# Mutating a nanobody against a Prevotellaceae helix bundle

The target is a four-helix bundle protein from Prevotellaceae, possibly one domain of a longer chain. Its site is mostly helical and mixes charged, polar and hydrophobic side chains.

Target sequence: MNDFYYKKLDAYKIAKEFTIYVYSLIRKFPPFEQYALCDQLRRATVSVPSNIAEGMGRMAIKERVHFLEISYASMTEALCQLDISESLGYITLEELQNAEEISDRLGRVMSGLRKSLNDKLNINQG

Starting nanobody (VHH) sequence: QVQLQESGGGLVQPGGSLRLSCAASGTIYLSPAMGWYRQAPGKERELVASIIRDSRTYYAESVEGRFTISRDNVKNTLYLQMNSLKPEDTAMYYCRDDVDRSWGQGTQVTVSS

The two are predicted to dock like this:
């Protein structure tokens, strides 16, 4: 039995860390952004751990890989929105850089997991 | 906030074609990850096709080679071109924003002689 229960995955733990950190930043955004940039950023941010968890509940390895890729795309979208937020003055450069550091760790772990799953696809075919 | 509206379903004979459309409103752009799902009577909803941005696609084995997912970022519309339709493709088809995890209302596709 694989130990890919999503709560125990490093990818999920770091995605959760990313989510918690970004939510702490959102608390400081101007109220007029609540249903604009904040709404988009919250959705993209929560999507990161959510899609990791959804993928790990899928039976087909190909689907697991695809949901991991969706999670990665969501992380990139959130980072783009945070970069814009720094330029608008809603977060500091240091806060943006911290989010980028967490996402760099997450990206490396997600890439490793993606490779591991793809290797299982090749073994099953062979 | 994002609202998805599917269209293009209908009754078609085996071997025929349909093109489904999903118009997104309440947003200025389509989500980077969009998908088509389907649910046949008595079955669970299943992923049919997905696209990340303009290039990375996924297709369920049962539809690969027959269905093509695409997106028009100017019109904020997701498409599913369905060719060589079979009775087992009969289902309610749903558009989903896979980042926002929100669903459309669905459009019925029925493949019957």
């Amino acid at each position: 039995m694989n130990d890919f229960y999503y709560k125990k995955l490093d990818a999920y733990k770091i995605a959760k860390e990313f989510t918690i950190y970004v939510y702490s930043l959102i608390r400081k955004f101007p109220p007029f952004e609540q249903y604009a940039l904040c709404d988009q950023l919250r959705r993209a941010t929560v999507s990161v751990p959510s899609n990791i968890a959804e993928g790990m509940g899928r039976m087909a390895i190909k689907e697991r890989v695809h949901f991991l890729e969706i999670s990665y795309a969501s992380m990139t979208e959130a980072l783009c929105q945070l970069d814009i937020s720094e330029s608008l003055g809603y977060i500091t450069l240091e806060e943006l850089q911290n989010a980028e550091e967490i996402s760099d760790r997450l990206g490396r772990v997600m890439s490793g997991l993606r490779k591991s799953l793809n290797d299982k696809l090749n073994i099953n075919q062979g | 906030q994002v609202q998805l509206q599917e269209s293009g379903g209908g009754l078609v004979q085996p071997g025929g074609s349909l093109r489904l459309s999903c118009a997104a409103s309440g947003t200025i752009y389509l989500s980077p990850a969009m998908g088509w799902y389907r649910q046949a009577p008595g079955k669970e909803r299943e992923l049919v096709a997905s696209i990340i941005r303009d290039s990375r696609t996924y297709y369920a084995e049962s539809v690969e080679g027959r269905f093509t997912i695409s997106r028009d970022n100017v019109k904020n519309t997701l498409y599913l071109q369905m060719n060589s339709l079979k009775p087992e493709d009969t289902a309610m088809y749903y558009c989903r924003d896979d980042v926002d995890r929100s669903w459309g209302q669905g459009t019925q596709v029925t493949v019957s002689s």

All structures and binding outcomes here are computed, and none has been measured. Numbering is sequential along each chain rather than by an antibody scheme. Each variant carries one nanobody mutation and is compared with the baseline, the best design so far.

## 1. R56F in CDR2

Is R56F worth synthesizing for tighter binding?

No, it is predicted to bind far worse. Arg56 packs against target Glu69 in a salt bridge, while lying near the like-charged target Arg114. The variant has no reliable pose, perhaps because a bulky, nonpolar ring is a poor neighbor for the glutamate.

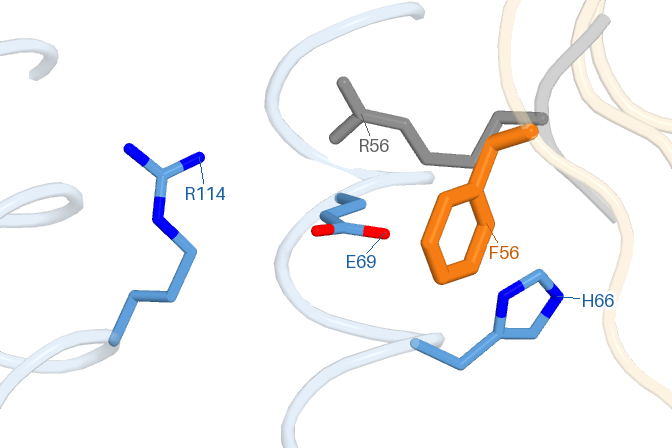
R56F near target His66, Glu69 and Arg114, with the old side chain gray, the new one orange and target residues blue. In every panel, a dashed line is a polar contact in that particular model; a bond that most other predictions lack is treated as absent in the text.

## 2. R56T in CDR2

True or false: R56T would cost some binding.

False; predicted binding is retained. Threonine only grazes target Glu69, but losing the salt bridge may be offset by removing the positive charge near target Arg114. The baseline keeps Arg56.

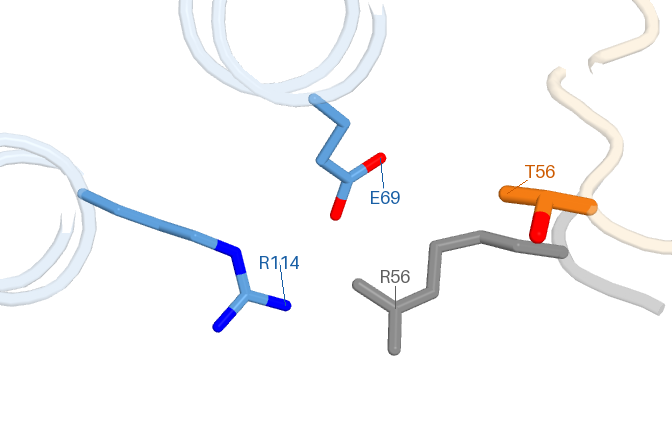
R56T beside target Glu69 and Arg114.

## 3. D100V in CDR3

With D100V, is binding tightened or loosened?

Greatly loosened, by the prediction. Asp100 forms a salt bridge with target Arg43, and with valine no dependable pose emerges. A branched hydrophobic group may suit this charged spot, or the loop's shape, poorly.

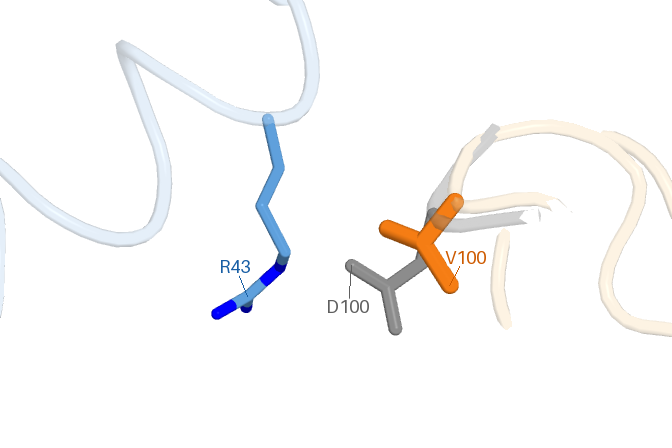
D100V beside target Arg43.

## 4. R101K in CDR3

If built, would R101K beat the baseline?

Yes, it is predicted to. Lysine keeps arginine's salt bridge with target Glu54 and adds a hydrogen bond to target Asn51. Its compact charged tip seems better placed to reach both. R101K joins the baseline.

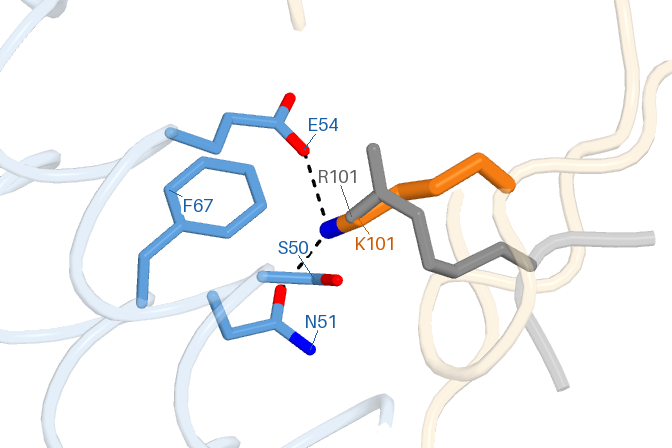
R101K among target Ser50, Asn51, Glu54 and Phe67.

## 5. Y58F in CDR2

The binder must be at least as good as the baseline. Does Y58F clear that bar?

Yes, it is predicted to match it. Phenylalanine rests against target Lys62, Glu63 and His66 just as tyrosine does, suggesting that the hydroxyl is dispensable. With nothing gained, Tyr58 stays.

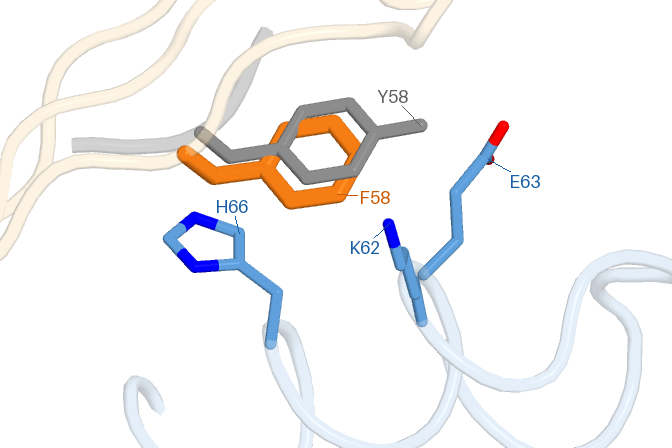
Y58F against target Lys62, Glu63 and His66.

## 6. S50Y in CDR2

Is S50Y worth making for tighter binding?

No, its computed binding is far worse. The nanobody's Ser50 sits against target His66 and hydrogen-bonds to it. The variant cannot be placed with confidence; tyrosine is probably too large to reproduce that close polar contact.

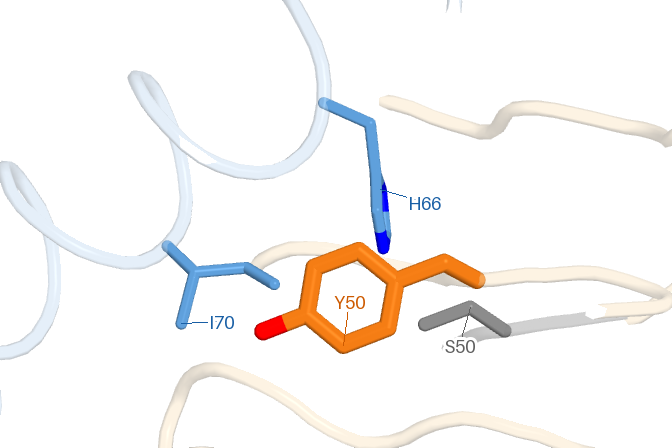
S50Y near target His66 and Ile70.

## 7. R56N in CDR2

True or false: R56N would cost some binding.

False; it gains predicted binding. Arginine's packing and salt bridge with target Glu69 give way to a hydrogen bond from asparagine. A short, neutral amide may satisfy the glutamate without having to immobilize a long, flexible chain. R56N joins R101K in the baseline.

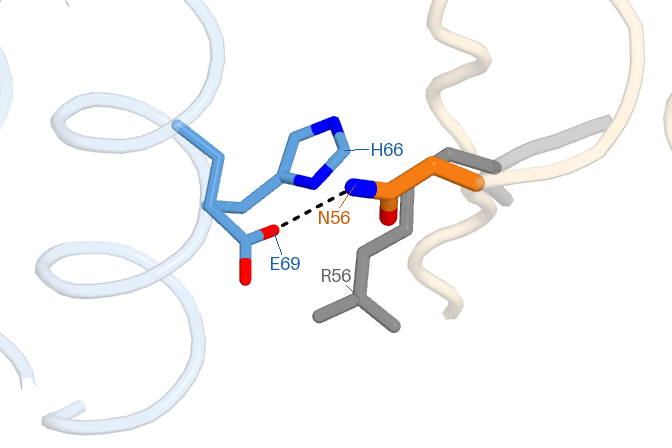
R56N near target His66 and Glu69.

## 8. V99A in CDR3

Does V99A tighten or loosen binding?

It loosens it, in the model. Val99 lightly brushes target Arg43, Ser47, Asn51 and Ser74, whereas alanine makes a backbone hydrogen bond to Ser47. The new bond apparently fails to make up for the space valine fills.

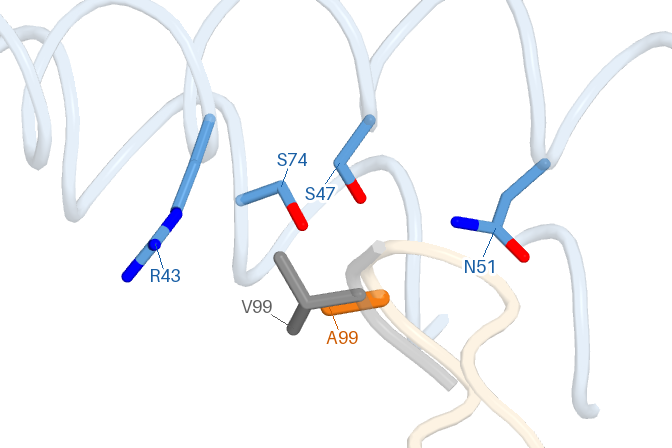
V99A among target Arg43, Ser47, Asn51 and Ser74.

## 9. S50A in CDR2

Would S50A, once built, outdo the baseline?

No, it is expected to fall far short. Alanine removes the hydroxyl that hydrogen-bonds to target His66, and no trustworthy pose remains. Together with S50Y, this suggests that the position needs both small size and a polar group.

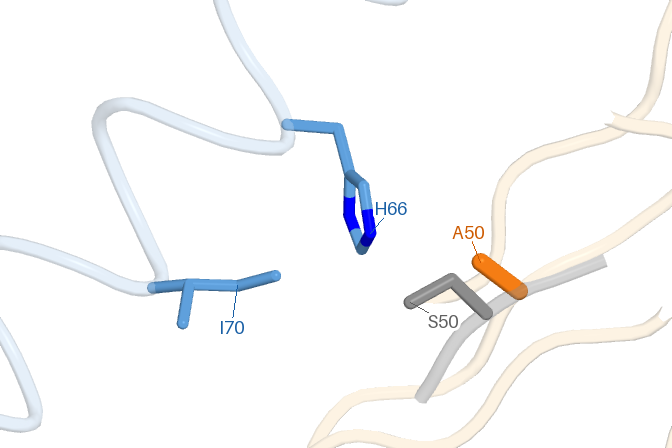
S50A near target His66 and Ile70.

## 10. A33Y in CDR1

Is A33Y at least as good as the baseline?

No, it is predicted to be much weaker. Ala33 nestles against target Ile70, a methyl group on a hydrophobic surface. The variant's pose is uncertain, plausibly because this close fit leaves no room for a ring.

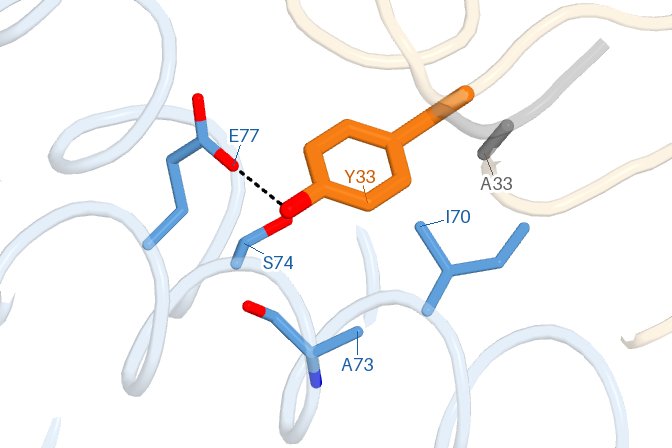
A33Y near target Ile70, Ala73, Ser74 and Glu77.

## 11. R53Y in CDR2

If tighter binding is the goal, does R53Y merit synthesis?

No, predicted binding drops sharply, and no convincing pose is found. Arg53 makes only glancing contact with target Ala73, which does not explain so large a loss. Its positive charge may matter near target Glu77.

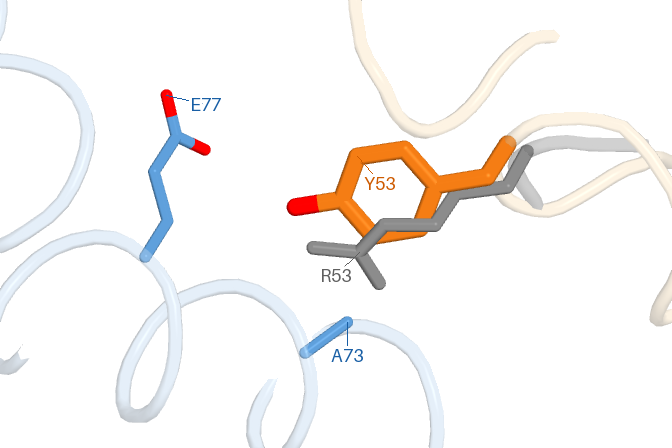
R53Y near target Ala73 and Glu77.

## 12. Y58K in CDR2

True or false: Y58K would give up some binding.

True; much of the predicted binding is lost. Tyr58 lies against target Lys62, Glu63 and His66, while the lysine variant has no reliable pose. Lysine lacks the ring's broad face and may also repel Lys62.

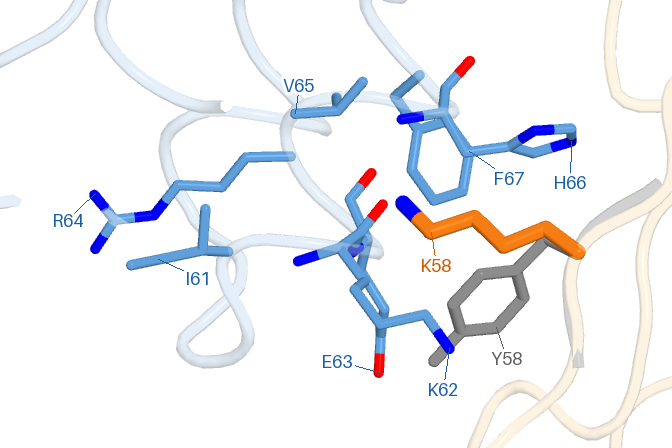
Y58K laid onto the earlier design's pose, beside target residues Ile61 through Phe67.

## 13. D98E in CDR3

With D98E, is binding tighter or looser?

Seemingly neither, as modelled. Both residues pack against target Ile70 and hydrogen-bond to target Asn51 through the backbone, which may explain the tolerance. Glutamate also brings its charge near target Glu54, at no evident net cost. Asp98 stays.

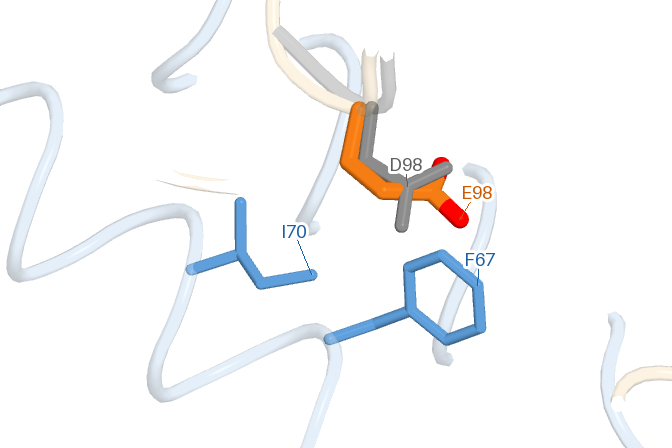
D98E near target Phe67 and Ile70.

## 14. D100S in CDR3

If built, would D100S bind better than the baseline?

Probably not; they are predicted to be even. Aspartate's packing and salt bridge with target Arg43 shrink to a faint touch. The bridge thus looks dispensable, and the earlier D100V result more likely reflects valine's shape or hydrophobicity. Asp100 stays.

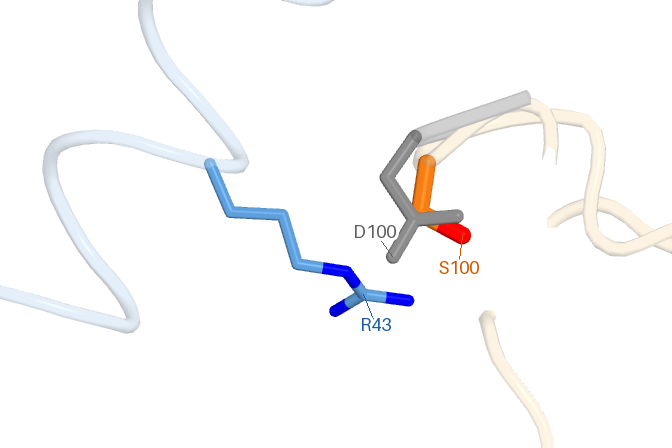
D100S beside target Arg43.

## 15. Y58H in CDR2

Does Y58H meet the standard the baseline sets?

No, its computed binding falls far below it, with no dependable pose. Histidine is aromatic, but smaller and more polar than tyrosine or phenylalanine. The surface formed by target Lys62, Glu63 and His66 seems to need a larger, more hydrophobic ring.

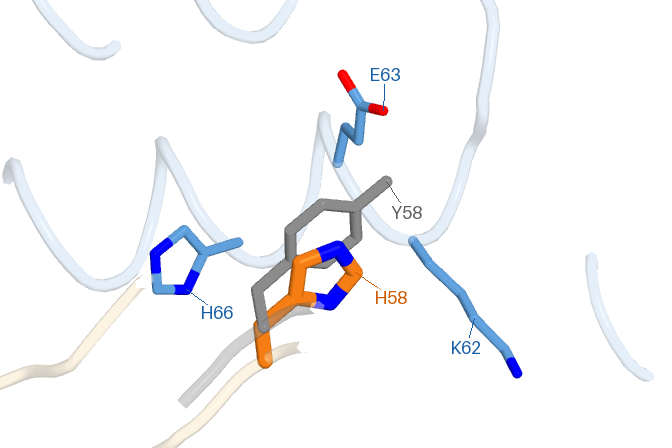
Y58H near target Lys62, Glu63 and His66.

## 16. I52R in CDR2

Is I52R worth synthesizing to strengthen binding?

No, it is expected to bind far worse. Ile52 packs against target His66, Glu69 and Ile70, while arginine merely skims Glu69 and forms no salt bridge. The long, charged chain evidently cannot replace a compact hydrophobic one.

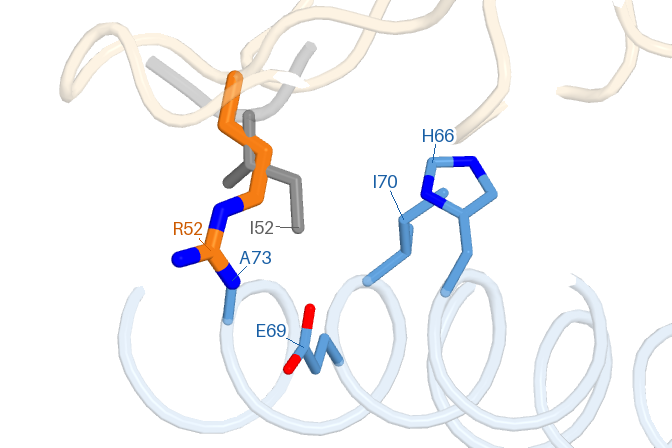
I52R among target His66, Glu69, Ile70 and Ala73.

## 17. N56T in CDR2

True or false: N56T would sacrifice some binding.

True; predicted binding falls. Asparagine's hydrogen bond to target Glu69 becomes a marginal contact, probably because threonine is too short. This fits the earlier comparisons, in which threonine equals arginine and asparagine surpasses it.

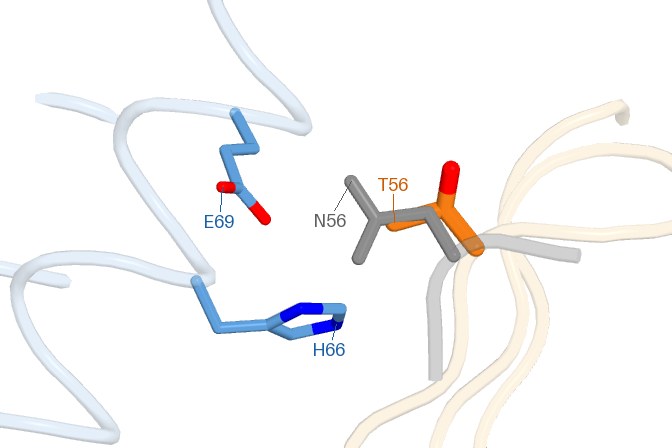
N56T near target His66 and Glu69.

## 18. P32Y in CDR1

Is binding tightened or loosened by P32Y?

Greatly tightened, by the prediction. Pro32 packs only against target Glu77. Tyrosine spreads across target Ala73, Ser74 and Glu77 and hydrogen-bonds to Ser74, and the nanobody's Arg53 gains a salt bridge with Glu77. The wider contact and new polar bonds probably all contribute. P32Y joins the baseline.

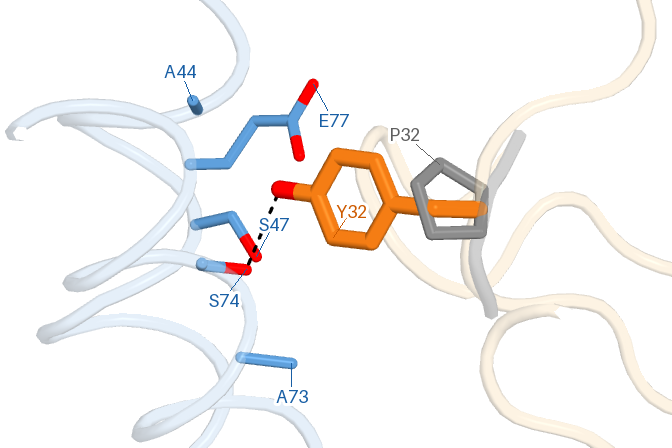
P32Y among target Ala44, Ser47, Ala73, Ser74 and Glu77.

## The resulting design

The best design combines P32Y, R56N and R101K. It has a confidently modelled interface and is predicted to bind far better than the starting nanobody.

Final sequence: QVQLQESGGGLVQPGGSLRLSCAASGTIYLSYAMGWYRQAPGKERELVASIIRDSNTYYAESVEGRFTISRDNVKNTLYLQMNSLKPEDTAMYYCRDDVDKSWGQGTQVTVSS

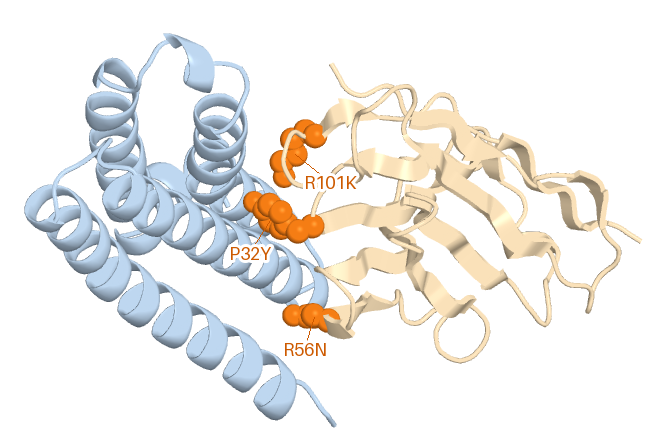
The final complex, with the target pale blue, the nanobody pale orange and side chains that differ from the start as orange spheres.

## What this target wants

The predictions favor close packing around target His66 and Ile70: a small hydroxyl-bearing residue at nanobody position 50, alanine at 33, a compact hydrophobic chain at 52, and tyrosine or phenylalanine at 58. Framework Leu47, never varied, adds packing against target Glu63 and Phe67.

Toward target Ser74 and Glu77, they favor tyrosine at 32 and arginine at 53. In CDR3, they prefer valine at 99 and lysine at 101, which shares target Glu54 with the nanobody's Arg96. Position 98 accepts either acid, and 100 accepts aspartate or serine. Asparagine does best at 56, although its hydrogen bond to target Glu69 is not evident in the final model.

They argue against introducing bulky rings at 33, 50, 53 or 56, alanine at 50 or 99, arginine at 52, lysine or histidine at 58, and valine at 100.